# Side-chain preferences of a minibinder against a WG repeat protein

## The target and its site

The target was a WG containing repeat family protein from Paenibacillus, possibly a single domain of it. Its site spanned strands and loops bearing a mixture of aromatic and charged side chains. The 89-residue minibinder faced it mainly through helix 3 and strand 4.

Target sequence: MDETGNVVIPPQFSSVSPFSEGLAGVSIDGDKYGFINKLGEFVIPPQYYQVKDFSEGLAGFRFKTGGKWGYLNSLGEAVIRPKFQTVWAFVDGLAPVESKDRYGYIDRKGRYVLKNVFNTAHELKSGLGLVTYDGEWGYIDRYGHWVYKPNPG

Starting binder sequence: MDFIKNSENLEDLKTRKGVEKFLKENGIGSGISKRMYDFVIDKILDAVDAKLPFYVKQEDNKLILRIKNKVYIAQEKNGEFLYYRIDLK

Modelled complex:
Amino acid sequence: MDETGNVVIPPQFSSVSPFSEGLAGVSIDGDKYGFINKLGEFVIPPQYYQVKDFSEGLAGFRFKTGGKWGYLNSLGEAVIRPKFQTVWAFVDGLAPVESKDRYGYIDRKGRYVLKNVFNTAHELKSGLGLVTYDGEWGYIDRYGHWVYKPNPG
Amino acid sequence: MDFIKNSENLEDLKTRKGVEKFLKENGIGSGISKRMYDFVIDKILDAVDAKLPFYVKQEDNKLILRIKNKVYIAQEKNGEFLYYRIDLK
């Protein structure tokens, strides 16, 4: 028995992610993911093709390959309906998301705080988003002010 | 290392497990973090779903993936996942 007996990959699960905010994404049959609590009980039943870890109360999800991503809360409710090509984790109340081949930052209600104009965007770190614009790196704050502005080229 | 093109039989690439097998058989994955691997696999699965060819290679600890005019470069430096997308043209 490991240190907790069922921490890594319990016998009844074919795939297990690390716990984050008390929930772990797991699959029984390798096909559909749900979330379990630390007692190994499903809080969110298996129904998603892919899920991401919980961060700031929300986790990215999608129903199928090629499908759009949304975010669900710890109750399994789709707080942000599937509509994004790519999603990342919420940090400091914002998450970078891709739509129409461009990244922006949304709040926890799915509203753009920074519109989707970047080629790439990373989760905030120390209040700044590392982004690329026209192939050049820059740092932008949550208010749209460049801390390091890319050369327009 | 030269780019490796998707196998001719895309049916083998319609699942995560099939893509993982393809990458391993072509020598891709050593020294690659889970976030990098998952990111690239997700993009490959989306390309296969859209019936688009893809090209992938590994240079040291970088994964480079091309799908049409988009080139994705994934890497991990000092425990941080970084990715770039270059739009060709």

All structures, and the effects on binding judged from them, were computed rather than measured. Each variant was built on and compared with the best design up to that point, termed the parent sequence. Residues belong to the binder unless assigned to the target.

## Helix 3 and the periphery

Lys34Tyr and Arg35Lys were introduced together in helix 3, where Lys34 had no stable contact and Arg35 formed a salt bridge with target Glu123. Predicted affinity stayed about level, and the parent sequence was kept. Tyr34 reached target Ser17 and Pro18, while Lys35 preserved the bridge, suggesting that either positive side chain could serve.

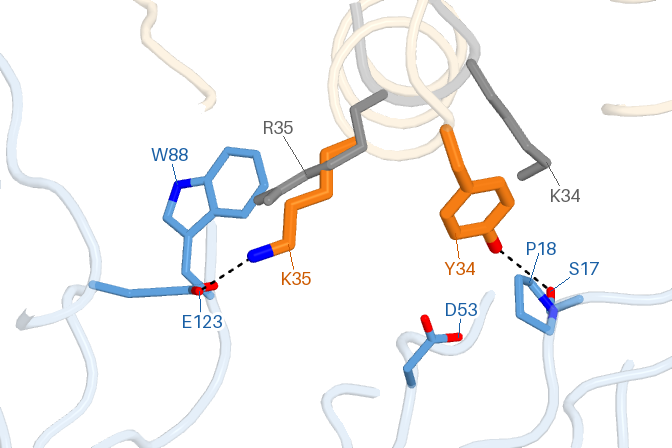
Lys34Tyr and Arg35Lys near target Ser17, Pro18 and Glu123, with old side chains gray, new ones orange and target residues blue. Throughout, dashed lines are the polar contacts of just the one model drawn; the discussion ignores those that don't recur across predictions.

Ser7Thr, in a loop, and Met36Leu, in helix 3, replaced residues without lasting target contacts. The models indicated little effect on affinity, and neither was retained. The new side chains likewise stayed clear of the target.

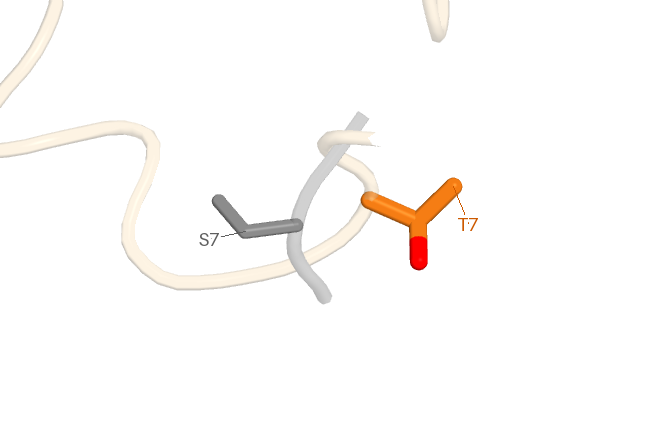
Ser7Thr, with no target residue close enough to be drawn.

Asp42Phe altered a helix 3 residue hydrogen-bonded to target Gln50, and Asp87Asn a strand 4 residue paired with target Arg102. Grafting both onto the parent sequence left its predicted grip essentially unchanged, so they were set aside. Phe42 lay against target Gln50, Lys52 and Trp69, perhaps offsetting the lost polar contacts, while Asn87 found no partner.

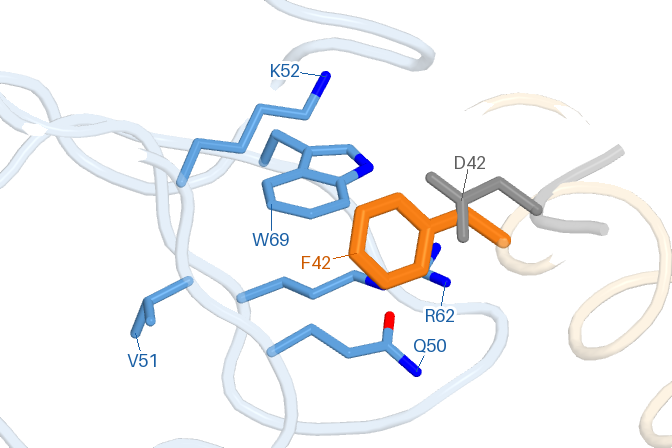
Asp42Phe beside target Gln50, Lys52 and Trp69.

## Strand 4 and the neighboring helices

Arg16Thr changed a helix 2 residue that grazed target Gln50. It accompanied Tyr83Thr in strand 4, where tyrosine nestled among target Trp88, Tyr103, Thr120 and His122, hydrogen-bonding to the first two. Binding was predicted to be roughly maintained, and the parent sequence stood. Thr83 kept only backbone hydrogen bonds, to target Thr120 and His122, so the tyrosine ring apparently contributed less than its contacts implied.

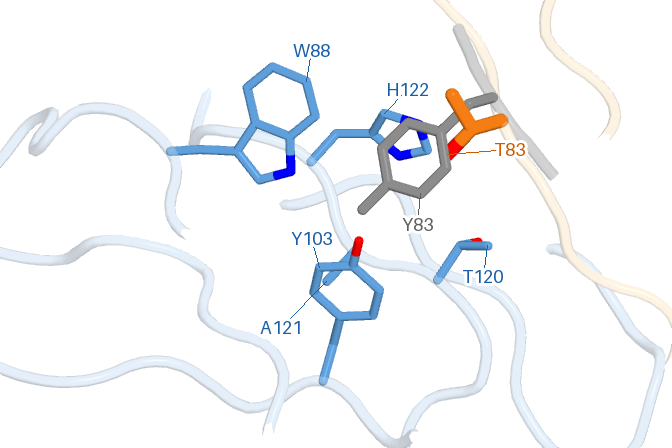
Tyr83Thr among target Trp88, Tyr103, Thr120 and His122.

The next variant combined Phe39Trp, Glu80Tyr and Tyr83His. Phe39 in helix 3 had rested on target Trp88, Glu80 in strand 4 had paired with target Lys125, and Tyr83 sat as described. The substitutions shifted predicted binding favorably, and this became the parent sequence. Trp39 and Tyr80 lay against their predecessors' partners. His83 packed against target Trp88, Tyr103 and His122 and hydrogen-bonded to target Thr120. A compact polar ring may suit that aromatic, partly polar pocket, although no substitution could be credited alone.

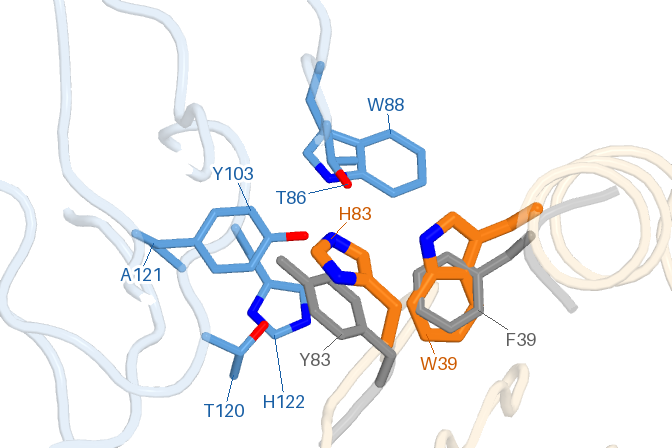
Tyr83His and Phe39Trp around target Trp88, Tyr103, Thr120 and His122.

Arg16Lys and Lys34Tyr replaced residues that only brushed the target, the former at Tyr33 and Gln50, the latter at Ser17 and Pro18. Carrying both, the binder was expected to bind better, and it became the parent sequence. The new side chains remained marginal, but Asp38 and Asp42 gained salt bridges with target Lys52, and the Lys14 backbone bonded to target Tyr49. The benefit may therefore have been indirect, particularly as Lys34Tyr had earlier appeared in a neutral variant.

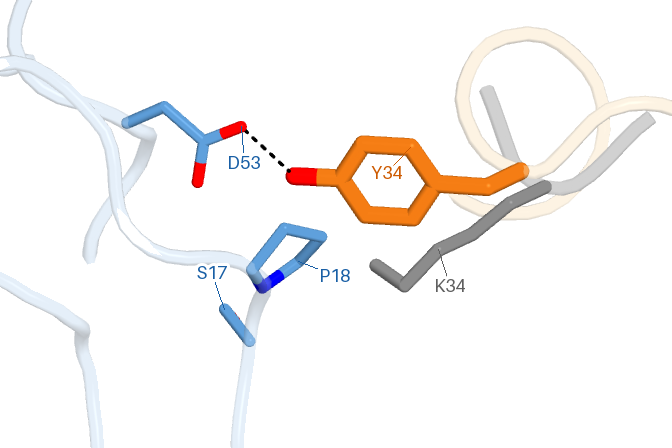
Lys34Tyr near target Ser17, Pro18 and Asp53.

Arg35His, Phe81Leu and Tyr84Leu followed. Arg35 had bridged to target Glu123, while in strand 4 Phe81 lay on target Trp88 and Tyr84 on target Thr120 and Trp137. Computed affinity held about steady, and the variant was not adopted. His35 hydrogen-bonded to target Asp53 and both leucines made only glancing contact, suggesting that none of the replaced residues was indispensable.

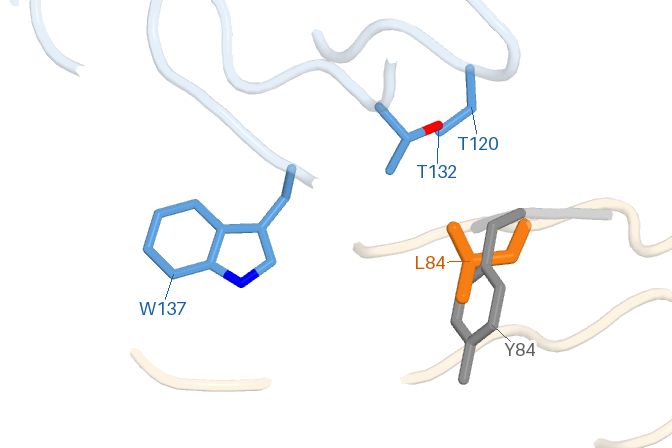
Tyr84Leu near target Thr120, Thr132 and Trp137.

Trp39Phe and His83Lys changed two rings that lay against target Trp88. A large loss of affinity was predicted, and both were discarded. Phe39 still met target Trp88. Lys83 reached target Glu123, but lost histidine's side-chain hydrogen bonds and its packing with target Tyr103, and Arg35 no longer paired with that glutamate. A flexible cation probably fitted the pocket poorly, though the smaller ring at 39 may have contributed.

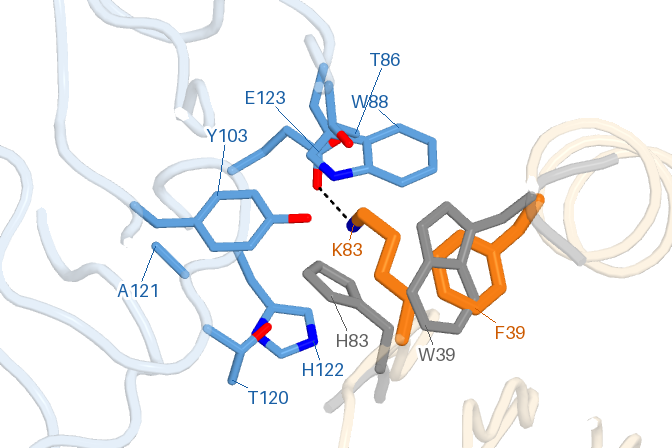
His83Lys and Trp39Phe around target Trp88, Tyr103, His122 and Glu123.

## Polar contacts along helix 3 and strand 4

Asp42Trp replaced the partner of target Gln50, Lys52 and Trp69, while Tyr84Ser removed the ring lying on target Thr120 and Trp137. Together they loosened the modelled grip and were rejected. Trp42 turned toward target Tyr33, Tyr49 and Gln50, both salt bridges to target Lys52 vanished, and Ser84 scarcely reached the target. Since phenylalanine at 42 and leucine at 84 had been tolerated, tryptophan may have been too large, or serine too small.

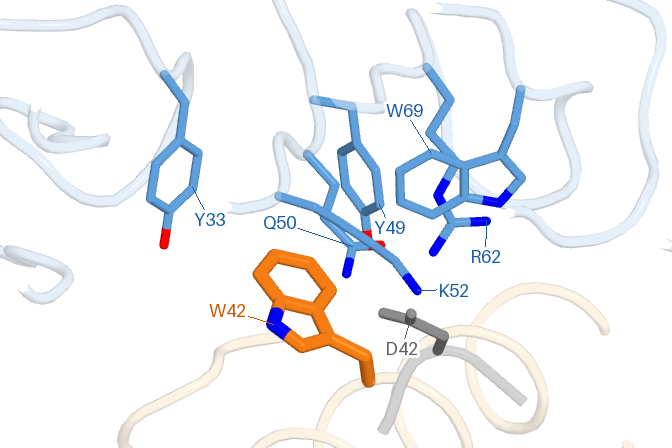
Asp42Trp among target Tyr33, Tyr49, Gln50 and Lys52.

Asp38Leu, Lys43Thr and His83Tyr were then combined. In helix 3, Asp38 had paired with target Lys52, and Lys43 with target Thr86 and Glu98; His83 occupied its pocket. Predicted binding was greatly reduced, leaving the parent sequence in place. Leu38 and Thr43 made no stable contacts, and Tyr83 kept only packing with target Trp88 and a backbone bond to target His122. The accumulated loss of polar interactions was the likely cause.

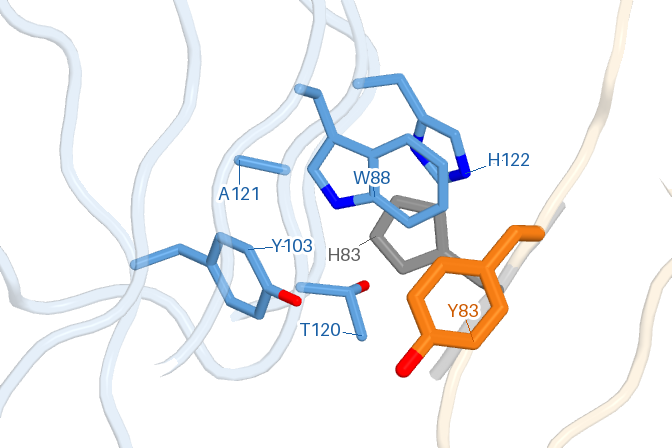
His83Tyr among target Trp88, Tyr103, Thr120 and His122.

Tyr34Phe altered a residue at the fringe of target Pro18 and Asp53. Its companion, Arg85Gln, replaced a strand 4 arginine that bridged to target Glu98 and bonded to the backbone of target Asp101. Predicted binding shifted unfavorably, and the pair was dropped. Phe34 stayed peripheral and Gln85 hardly met the target, pointing to the lost positive charge at this acidic patch as the likelier cause.

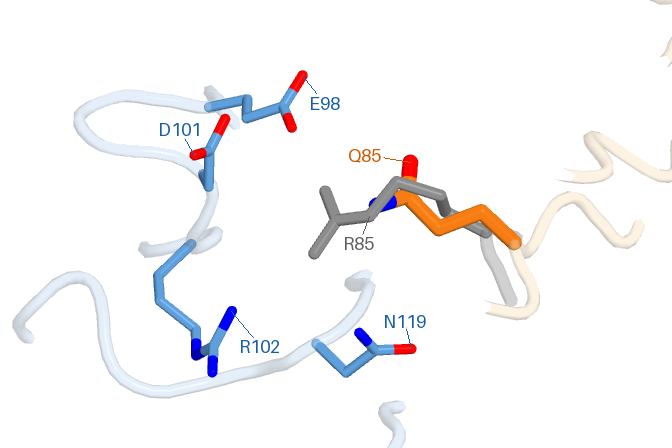
Arg85Gln near target Glu98, Asp101 and Arg102.

Asn6Pro changed a loop residue with no regular target contact, and His83Met again replaced the pocket histidine. This binder was expected to bind far worse and was not kept. Met83 retained the backbone bonds and touched target Trp88, but lacked histidine's side-chain hydrogen bonds and its packing with target Tyr103 and His122. Pro6 made no contact, so position 83 was the more probable source, although proline could have disturbed the fold.

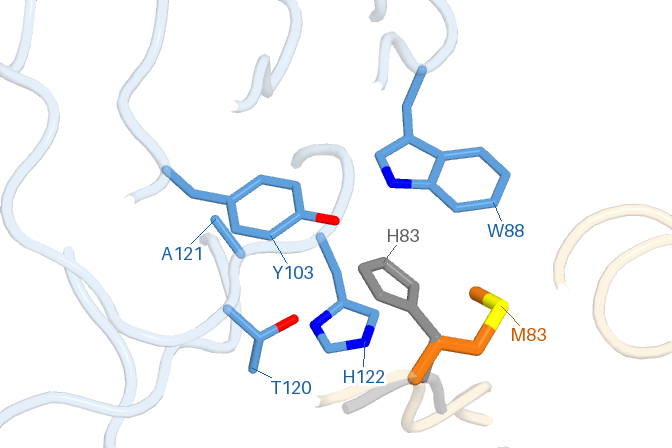
His83Met among target Trp88, Tyr103, Thr120 and His122.

Tyr80Leu and Tyr84Phe replaced tyrosines resting, respectively, on target Lys125 and on target Thr120 and Trp137. Computed affinity fell, and the parent sequence was retained. Leu80 still met target Lys125, Phe84 moved to target Thr132, and His83 lost its side-chain hydrogen bonds to target Trp88 and Thr120. The strand may have settled differently, weakening the pocket indirectly.

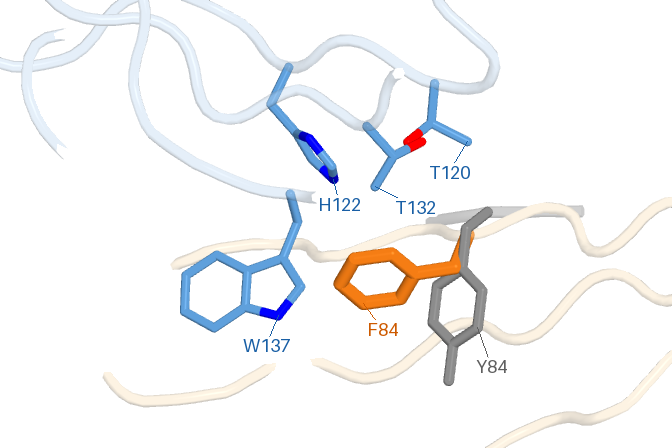
Tyr84Phe near target Thr120, Thr132 and Trp137.

Lys43Thr and Arg85Lys changed both partners of target Glu98, alongside Gly79Glu in a loop skirting target Lys125. The models indicated a large loss of affinity, and none was carried forward. Glu79 paired with target Lys125 and Lys85 with target Glu98, but Thr43 made no contact, and both Lys85 and Lys70 were left without bonds to target Asp101. A new peripheral salt bridge apparently could not compensate for the modelled loss of contacts across the acidic patch.

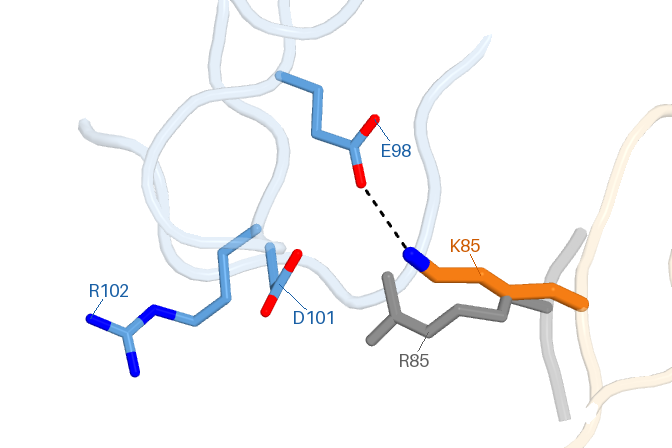
Arg85Lys near target Glu98, Asp101 and Arg102.

## Around target Trp88 and Lys125

Arg35Lys and Phe81Met replaced the partner of target Glu123 and a ring lying on target Trp88. The pair improved the predicted grip and entered the parent sequence. Lys35 kept the salt bridge and also lay against target Trp88, Met81 merely grazed target His122, and Tyr80 gained packing with target Tyr139. Because Arg35Lys had earlier appeared in a neutral variant, the benefit may have depended on this combined repacking.

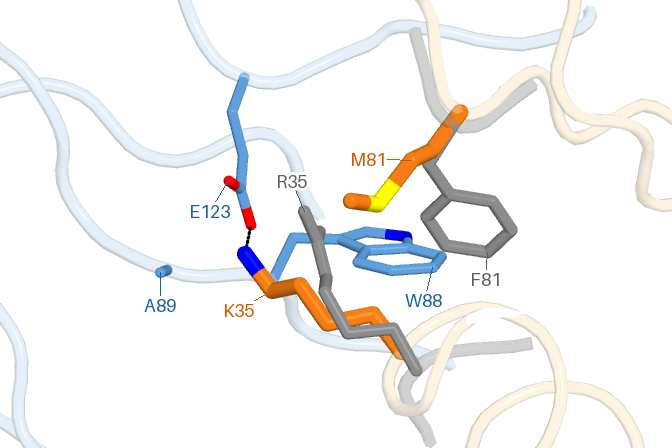
Arg35Lys and Phe81Met near target Trp88, Ala89 and Glu123.

Trp39Glu and Tyr80Glu replaced aromatics that contacted, respectively, target Trp88 and target Lys125, Leu130 and Tyr139. Modelled binding was sharply reduced, and both were rejected. Glu39 paired with target Lys52 while still touching target Trp88, and Glu80 paired with target Lys125 but lost the other contacts. Exposed salt bridges, which compete with water, probably could not replace broad aromatic packing.

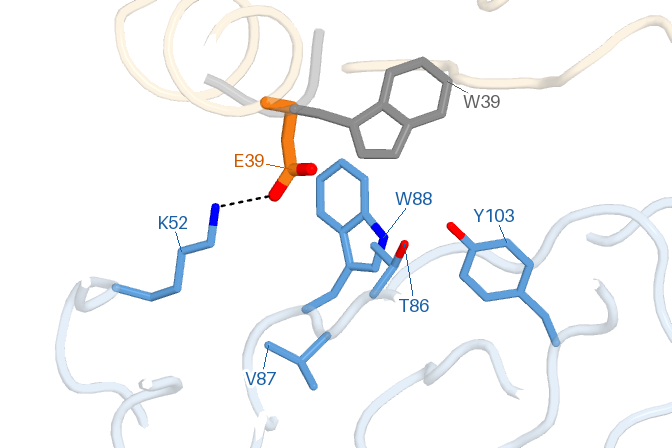
Trp39Glu near target Lys52, Trp88 and Tyr103.

## The whole interface

The best design carried Arg16Lys, Lys34Tyr, Arg35Lys, Phe39Trp, Glu80Tyr, Phe81Met and Tyr83His. It was predicted to bind far better than the starting design, with a confidently modelled interface.

Final binder sequence: MDFIKNSENLEDLKTKKGVEKFLKENGIGSGISYKMYDWVIDKILDAVDAKLPFYVKQEDNKLILRIKNKVYIAQEKNGYMLHYRIDLK

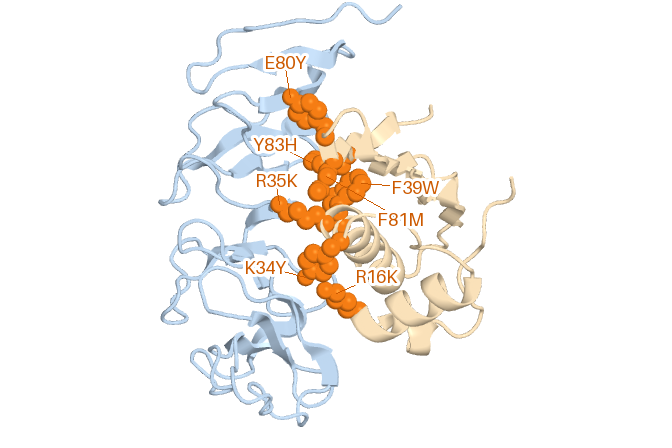
The final complex, with the target pale blue, the binder pale orange and side chains differing from the start as orange spheres.

The predictions favored an aromatic center flanked by complementary charges, with the caveat that substitutions were always made in groups. They favored histidine at 83, in the pocket formed by target Trp88, Tyr103, Thr120 and His122, together with tryptophan at 39 against target Trp88 and tyrosine at 80 against target Lys125, Leu130 and Tyr139. Tyr84 lay against target Trp137, although leucine was tolerated there. The preferred charges were Lys43 and Arg85 toward target Glu98 and Asp101, Lys35 toward target Glu123, and Asp38 and Asp42 toward target Lys52. The salt bridge from Asp46 to target Arg62 was present at both start and finish but was never tested.

The models argued against replacing His83 with lysine, methionine or tyrosine, shortening Lys43, neutralizing or shortening Arg85, and exchanging the aromatics at 39 and 80 for glutamate.